# Design review of a minibinder against an Aeromonas tetratricopeptide repeat protein

Target, the Aeromonas tetratricopeptide repeat protein: MFLADKTAKKRSRVHYFLGQRLASGQGIEQSYRLAYYHYHKAATAGYLGTQCELGLLSFSGLGVTQNTAKAVTWYKKSAMQGDGEAQLSLGKMYLSGSGVPQDDELAYYWLSKAAAQGEREALLQLWKITEKDIPPLEFDLDSMVAYYELDDLNDPDVQFWLGILASCFIYSQSVLLQPATWFSKAAKQGHRSAQYRLAIHYALGLGVSQSASKADFWYHQAATHNSSPTWQQL

Starting binder, 74 residues: MSKKKKVAEYIKKLARSENPKLEFIIYGFIYIGLKILMKDASPEARKILQEVLDSGNFDPEYLEKALEKMEKAD

Backbone model:
Amino acid sequence: MFLADKTAKKRSRVHYFLGQRLASGQGIEQSYRLAYYHYHKAATAGYLGTQCELGLLSFSGLGVTQNTAKAVTWYKKSAMQGDGEAQLSLGKMYLSGSGVPQDDELAYYWLSKAAAQGEREALLQLWKITEKDIPPLEFDLDSMVAYYELDDLNDPDVQFWLGILASCFIYSQSVLLQPATWFSKAAKQGHRSAQYRLAIHYALGLGVSQSASKADFWYHQAATHNSSPTWQQL
Amino acid sequence: MSKKKKVAEYIKKLARSENPKLEFIIYGFIYIGLKILMKDASPEARKILQEVLDSGNFDPEYLEKALEKMEKAD
């Protein structure tokens, strides 16, 4: 069993590397069809990253007929194993409704996991979600906070939602300070979604000085929650 | 109209919104509005509003019934 396991793992690696050479044309004639075949052999053995490559080939129609639903299936398998590129791709597919029904909340979930692994494009996509075109509501957010004394509530869920609302009504980079302030107040009280949002702000320098170390700290804080992070923890 | 009555009417209007793209943001506005109504509310009114917040159910009919009960309790 131990010896057979090493042999199967060796064959899986050969298939993976051969798939990469075939996909790129490095040292052999390029063929996406043969790359797909060898990636598939490696993927049945659970070789991490191969499932992401199968997702990409299916999404792009390279070597196989394009199939976005099939691409989602491969990306989900890879994303659940922690592949940041697959998490990014899956999040983008939920955002656009490609291969799955559009779902901004699932897009936020997967893009946040990709961002936690340093996927820079995931941070840009998360920023687009918070900048979505929302019809103007007749709110002066600062006046509402002052008039209703919302700071005095010291409620982390209120603070999180104030951060979200501030993000939705601020279209100038010079006024992004308010969202990070509200997310920071909520994050310091253990609000997991606010911790993810604050990490994004530090990673991109949105309303705070850019800091990879502070971004990593807040990503880690959010990841140590006893239950899986969900968009429904609003 | 009083501050609280204005908030209550706004919450009812938001709950009846049919724009699915705004569902997440509308939830946030309703949440904040309920917290505003709870401030300085009577103990009975606060209990009614807390049950709404705990359920997370912002269905228009449920919310309107809860707000009516809250107004009678205040």
């Amino acid at each position: 069993m131990f010896l057979a396991d090493k042999t199967a793992k060796k064959r899986s690696r050969v298939h993976y590397f051969l798939g990469q050479r075939l996909a790129s044309g490095q040292g052999i004639e390029q063929s996406y069809r043969l790359a797909y075949y060898h990636y598939h052999k490696a993927a049945t053995a659970g070789y991490l990253g191969t499932q992401c490559e199968l997702g990409l080939l299916s999404f792009s129609g390279l070597g196989v007929t394009q199939n976005t639903a099939k691409a989602v299936t491969w990306y989900k398998k890879s994303a659940m194993q922690g592949d940041g590129e697959a998490q990014l791709s899956l999040g983008k597919m939920y955002l656009s409704g490609s291969g799955v029904p559009q779902d901004d909340e699932l897009a936020y979930y997967w893009l946040s996991k990709a961002a936690a692994q340093g996927e820079r494009e995931a941070l840009l996509q998360l920023w687009k979600i918070t900048e979505k075109d929302i019809p103007p509501l007749e709110f002066d957010l600062d006046s509402m906070v002052a008039y209703y004394e919302l700071d005095d509530l010291n409620d982390p869920d209120v603070q999180f939602w104030l951060g979200i609302l501030a993000s939705c009504f601020i279209y100038s980079q010079s006024v992004l300070l308010q969202p990070a302030t509200w997310f920071s107040k909520a994050a310091k009280q253990g609000h997991r979604s606010a911790q993810y949002r604050l990490a994004i702000h530090y990673a991109l320098g949105l309303g705070v000085s850019q800091s990879a170390s502070k971004a990593d700290f807040w990503y880690h804080q959010a990841a140590t929650h006893n239950s899986s992070p969900t968009w429904q923890q609003l | 109209m009083s501050k609280k009555k204005k908030v209550a009417e706004y919450i009812k209007k938001l709950a009846r919104s049919e724009n699915p793209k705004l569902e997440f943001i509308i939830y946030g506005f309703i949440y904040i509005g309920l917290k505003i109504l709870m401030k300085d509310a009577s103990p009975e009114a606060r209990k009614i509003l807390q049950e709404v917040l705990d359920s997370g159910n912002f269905d228009p009919e449920y919310l309107e019934k809860a707000l009516e009960k809250m107004e009678k309790a205040d």

The starting site was a largely hydrophobic surface around target Trp161. The binder's second helix covered that ring with Phe24, Tyr27, Tyr31 and Ile32, while its first helix lay against target Phe139, Tyr147 and Tyr148. Binder Lys35 and Lys39 formed salt bridges with target Asp155 and Glu149. Throughout, residues numbered above 100 are the target's and the rest are the binder's.

All structures and binding outcomes here came from prediction, and none was measured. Each step was made on the best design so far, called the reference, and compared with it.

Step 1. Y27M, in the second helix, left computed binding about level. Tyr27 had rested against target Trp161, whereas methionine met Trp231 in a shifted pose. Binder Leu22 and Ile25 both left target Ile134, and Leu22 picked up Asp133. These gains and losses may have cancelled, and the starting design remained the reference.

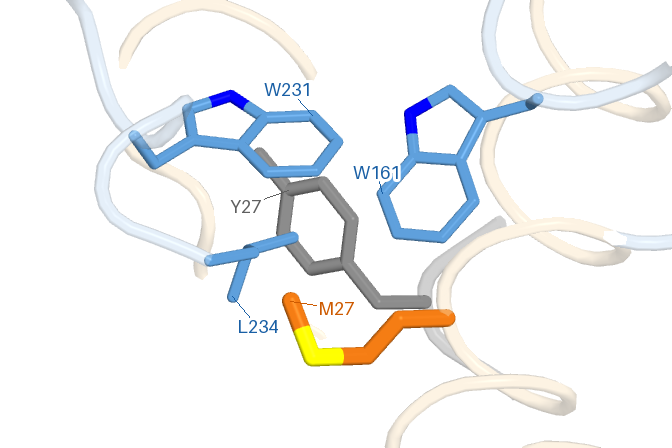
Y27M with target Trp161, Trp231 and Leu234, showing the old side chain in gray, the new one in orange and target residues in blue. Here and below, any dashes link polar atoms that lie close in one sampled model; some don't hold up in repeat predictions, and the text doesn't count them.

Step 2. Y27W ranked about the same as the reference and was not kept. Although larger than tyrosine, tryptophan only grazed target Trp161. With the methionine result, this suggested that close contact between position 27 and Trp161 contributed little.

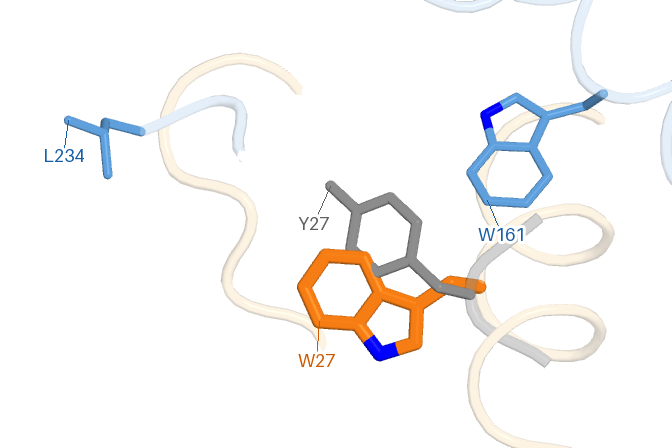
Y27W beside target Trp161 and Leu234.

Step 3. With K35N, late in the second helix, computed binding went down sharply. Lys35 had paired with target Asp155 and lain against Val158, but the asparagine variant could not be placed reliably. A short, neutral amide probably replaced neither the charge nor the aliphatic stem of lysine, which stayed.

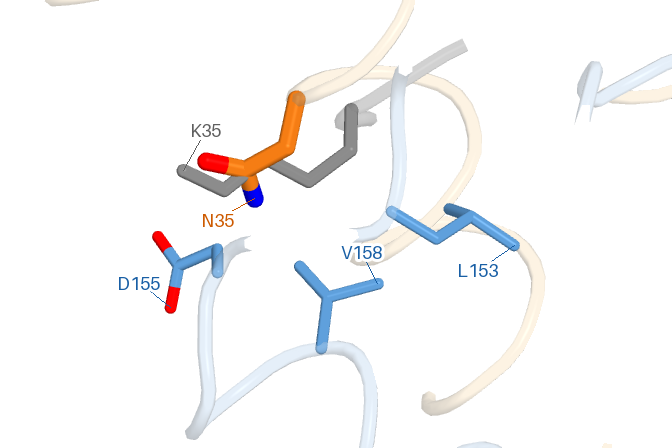
K35N near target Leu153, Asp155 and Val158.

Step 4. F24K, early in the second helix, ranked worse and was dropped. Phe24 had covered target Trp161 and Ile164, and with lysine the binding mode became uncertain. Putting a charge against those nonpolar side chains was a plausible cost.

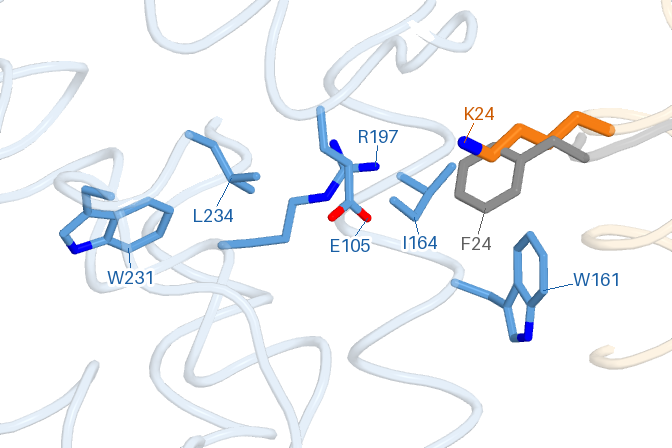
F24K with target residues including Trp161, Ile164 and Arg197.

Step 5. Y31N, midway along the second helix, was inferior by the score. Tyr31 had hydrogen-bonded to target Asp157 while touching Val158 and Trp161. The variant gave no dependable complex, perhaps because asparagine could offer hydrogen bonds but lacked the ring's reach and surface. Tyrosine was retained.

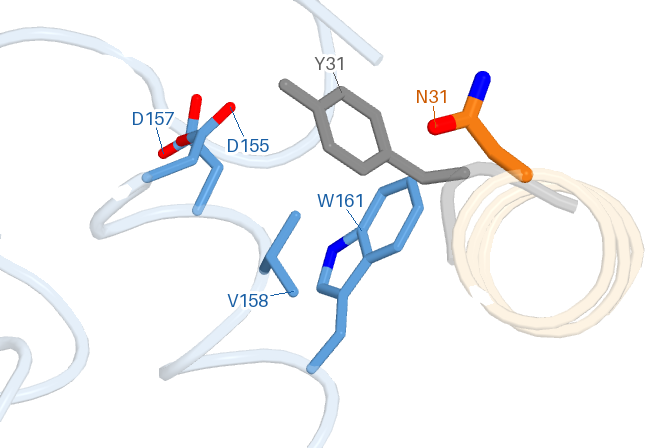
Y31N with target Asp155, Asp157, Val158 and Trp161.

Step 6. Y10R, in the first helix, made no clear difference to computed binding. Tyr10 had leaned on target Phe139, which arginine scarcely reached. That aromatic contact seemed dispensable in this pose, and the reference was unchanged.

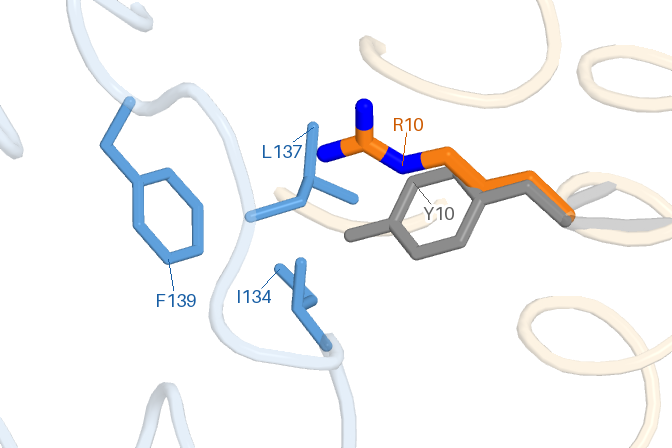
Y10R near target Ile134, Leu137 and Phe139, with the old binder laid onto the new pose.

Step 7. F29Y, in the second helix, ranked better and became the reference. The ring kept target Leu165 and Phe169 but exchanged Phe139 for Leu137 and Met144. Elsewhere, binder Asn19 gained a hydrogen bond to target Asp133, which Leu22 now touched too. The added hydroxyl showed no hydrogen bond to the target, so the benefit may have come from reseating the ring and the neighbouring interface.

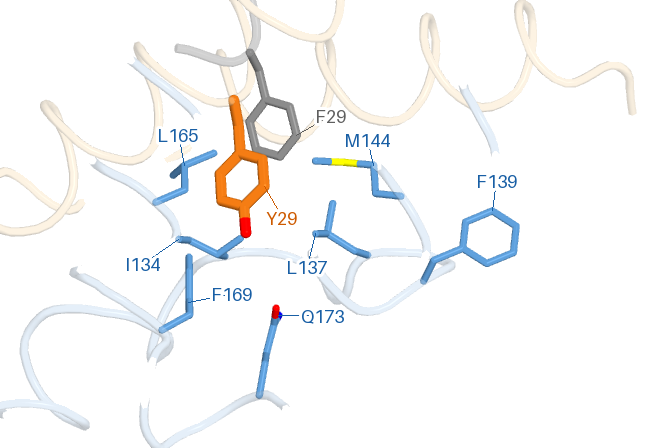
F29Y among target Leu137, Phe139, Met144, Leu165 and Phe169.

Step 8. N19R, in the loop before the second helix, sent computed binding down. Asn19 had sat against target Asp133 and hydrogen-bonded to it, while arginine formed a salt bridge with the same residue. A flexible charge pair may have been worth less than the close fit of a short amide. Asn19 stayed.

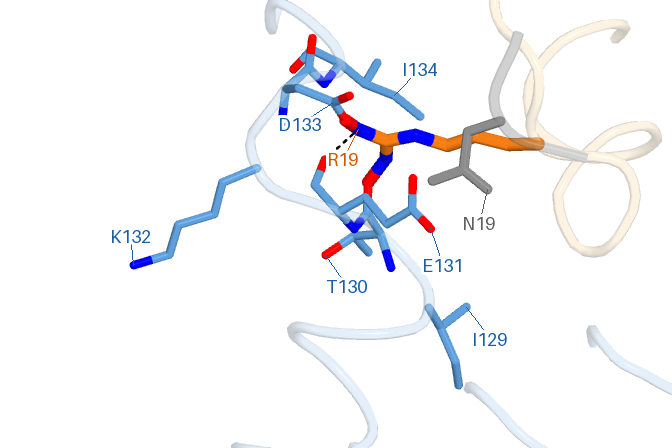
N19R beside the target stretch from Ile129 to Ile134.

Step 9. K35W ranked far worse and was discarded. Where lysine had engaged target Asp155 and Val158, tryptophan left the complex without a trustworthy arrangement. Hydrophobicity alone was apparently insufficient here: the indole removed the charge and may have been too bulky.

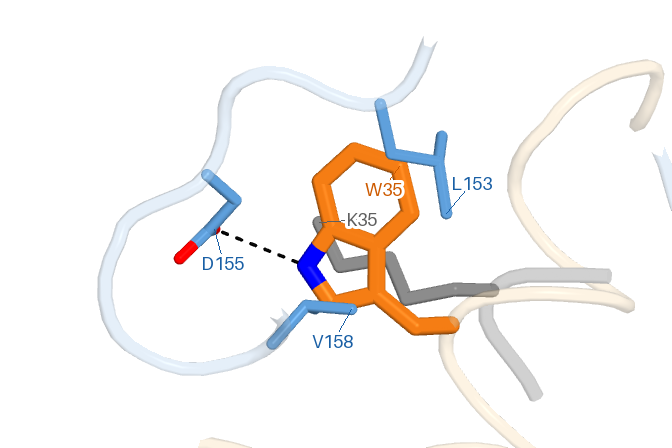
K35W with target Leu153, Asp155 and Val158.

Step 10. N19P was far inferior by the score and was not adopted. Proline lacked the amide that had hydrogen-bonded to target Asp133, and it would also have constrained the loop's backbone. Either could have mattered, but the predicted placement was too uncertain to tell.

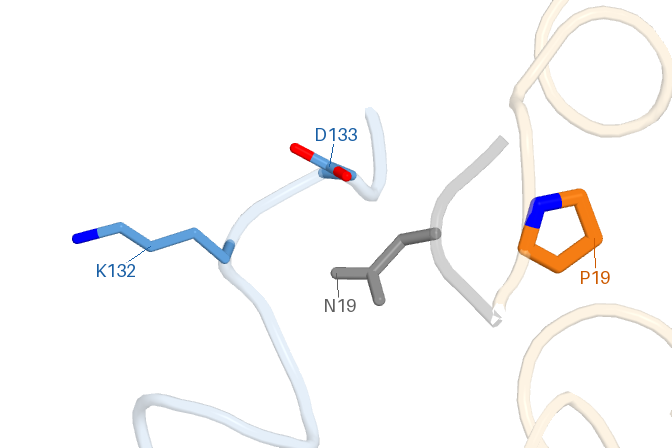
N19P near target Lys132 and Asp133, with the variant laid onto the earlier design's pose.

Step 11. N19K and L22K together drove computed binding far down, leaving the reference as it was. Asn19 had bonded to target Asp133, and Leu22, near the start of the second helix, had nestled among Ile129, Thr130, Asp133 and Ile134. The variant found no reliable position. Losing the leucine's nonpolar fit was a plausible cause, though neither substitution was tested alone.

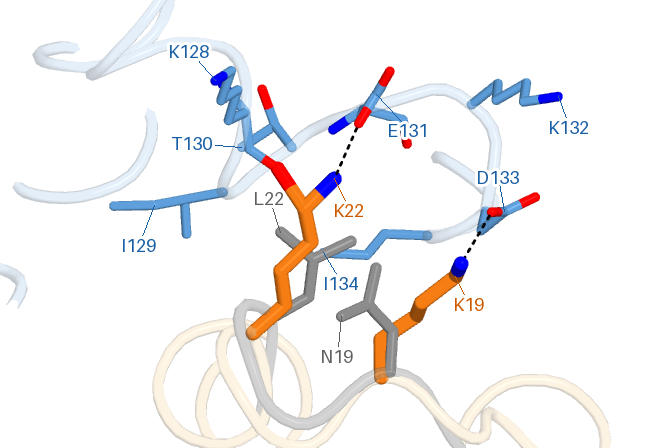
N19K and L22K beside target residues Lys128 to Ile134.

Step 12. F24H with I36V, both in the second helix, ranked worse, and neither was kept. Histidine lost target Ile164 and only brushed Trp161, while the shorter valine kept Tyr148 but lost Leu150. Binder Ile25 gained target Leu165, but Tyr29 lost Phe169 and Leu22 lost Asp133. Thinner hydrophobic coverage could explain the decline, with each substitution's share unknown.

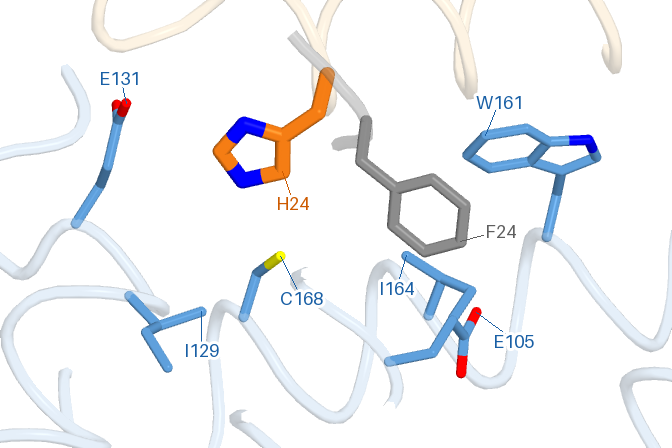
F24H with target residues including Trp161, Ile164 and Cys168.

Step 13. With S17V and K35V, computed binding went up, and both entered the reference. In the loop, Val17 settled against target Asp133, which serine had hardly reached. Val35 kept target Val158 while giving up the Asp155 salt bridge. The first helix also changed partners, with Val7 moving from target Tyr148 to Phe139 and Lys6 losing its salt bridge to Glu138. Neither valine could be credited alone, but a need for aliphatic contact with Val158 would fit lysine and valine faring better than asparagine and tryptophan at position 35.

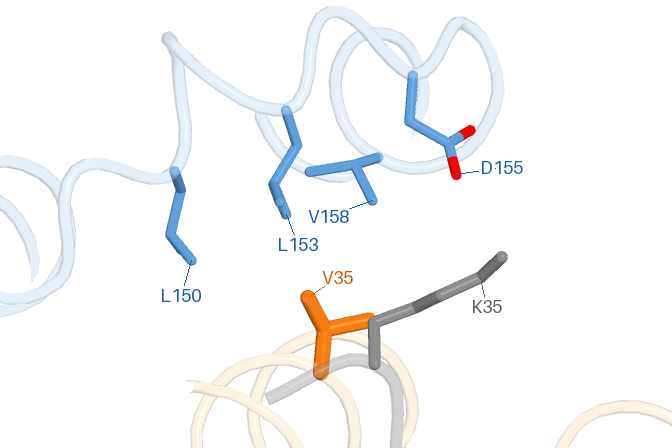
K35V with target Leu150, Leu153, Asp155 and Val158.

Step 14. Y31V ranked far worse, so tyrosine stayed. In this reference Tyr31 had spanned target Asp157, Val158 and Trp161 without its earlier hydrogen bond, and the valine variant had no credible docking arrangement. Since both a small polar and a small nonpolar replacement had lost ground, the broad ring was probably what mattered.

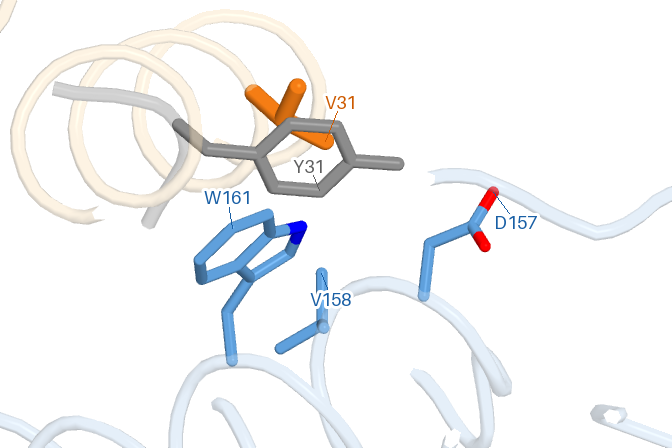
Y31V beside target Asp157, Val158 and Trp161.

Step 15. K21A, at the start of the second helix, was superior by the score and was carried forward. Lys21 had only skimmed target Asp104, whereas alanine sat against Ala115 in a shifted pose. Binder Lys6 and Val7 gained target Leu137, with Lys6 hydrogen-bonding to its backbone, while Lys3, Lys4 and Val7 lost Met144, Tyr148 and Phe139, respectively. Removing a long, charged side chain may have let this end of the helix fit against a different part of the target.

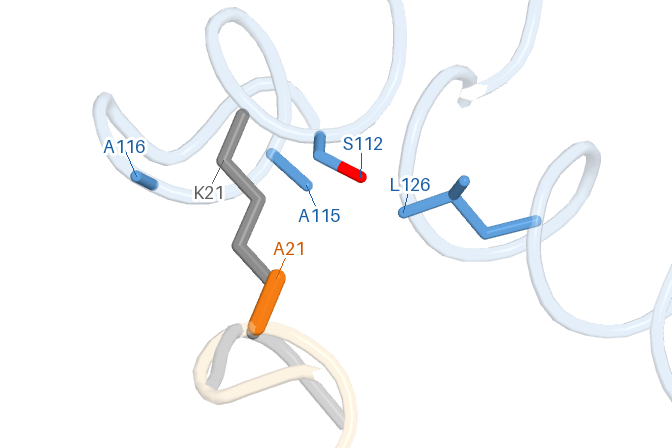
K21A near target Ser112, Ala115, Ala116 and Leu126, with the old binder laid onto the new pose.

Step 16. F24M with L53Y left the ranking essentially unchanged, and the pair was not adopted. Phe24 by now made only glancing contact with target Trp161 and Ile164, and methionine lay against Ile164. In the third helix, Tyr53 hydrogen-bonded to target Asp157, where leucine had made no steady contact. Binder Lys3 gained a hydrogen bond to the backbone of Tyr147, but Tyr31 lost Asp157 and Lys39 lost its bond to the backbone of Tyr148, so the changes may have offset each other.

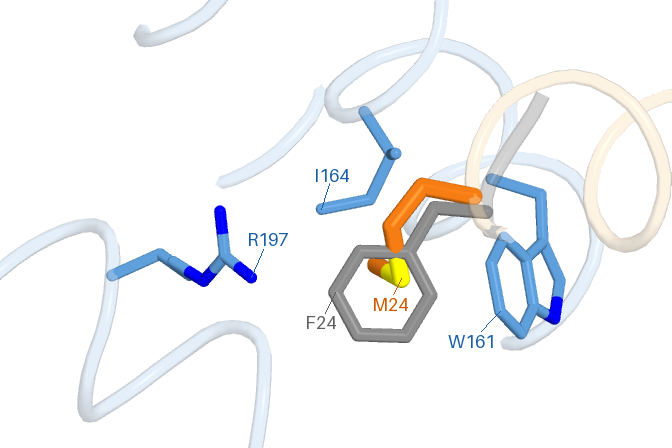
F24M with target Trp161, Ile164 and Arg197.

Step 17. F24M with V35K brought computed binding down, and the reference stood. Met24 reached target Ile164, Trp231 and Leu234, and Lys35 restored the Asp155 salt bridge while keeping Val158. Binder Val17 and Leu22 gained Thr130, but Lys39 again lost its bond to the Tyr148 backbone. These contacts did not readily explain the decline. Step 16 cast some suspicion on Lys35, although Tyr53 there could have masked a cost of methionine.

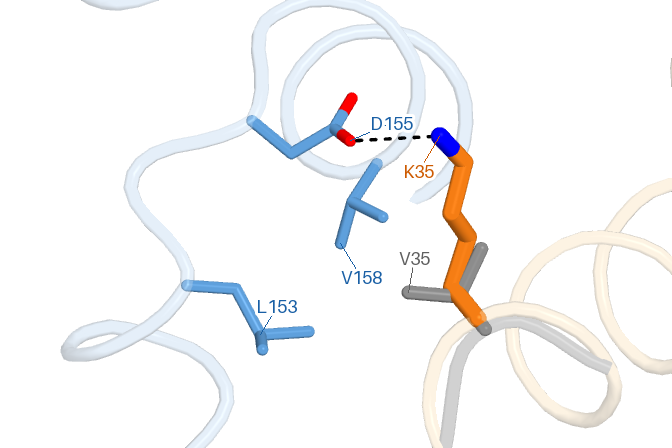
V35K with target Leu153, Asp155 and Val158.

The best design overall came from step 15: MSKKKKVAEYIKKLARVENPALEFIIYGYIYIGLVILMKDASPEARKILQEVLDSGNFDPEYLEKALEKMEKAD

It carried S17V, K21A, F29Y and K35V, ranked far better than the start, and had a confidently predicted interface.

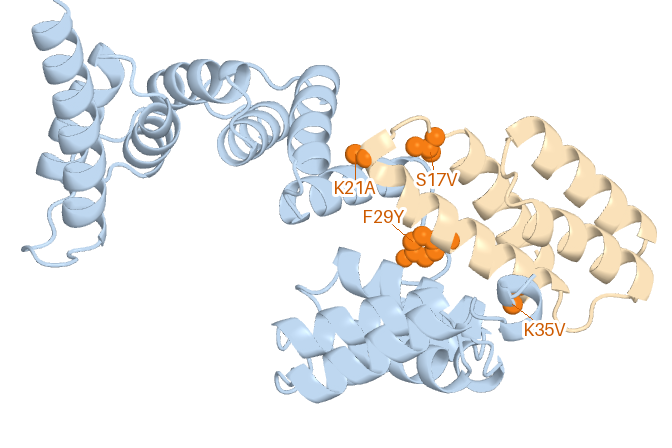
The whole final complex, with the target in pale blue, the binder in pale orange and the side chains changed by S17V, K21A, F29Y and K35V as orange spheres.

The predictions favored a hydrophobic second helix as the core of the interface. Binder Ile25 and Tyr29 shared target Trp127, Leu165 and Phe169, with tyrosine preferred to phenylalanine at 29. Position 31 appeared to need a broad aromatic ring over Asp157 and Trp161. Aliphatic side chains filled out the surface: Leu22 against Leu126 and Trp127, Ile32 among Met144, Leo150, Trp161 and Leu162, and Ile36 against Tyr148 and Leu150. Positions 25 and 32 were never varied, so their importance rested on contacts alone.

Toward the ends of that helix, the predictions favored compact residues: alanine at 21 against target Ala115, valine at 35 against Val158 (introduced together with Val17), and asparagine at 19, which finally hydrogen-bonded to Tyr108 and Ser112. Binder Lys6 and Lys39 added hydrogen bonds to the target's backbone. Positions 10 and 27 tolerated substitution, though both were tested only before the pose shifted in step 15.

The choices to avoid, by these predictions, were small residues at 31, lysine at 24, arginine or proline at 19, and asparagine or tryptophan at 35, along with the pairs N19K with L22K and F24H with I36V. Both variants that placed a new salt bridge at a substituted position, to target Asp133 or Asp155, ranked worse, so close nonpolar fit appeared a better guide on this target than charge pairing.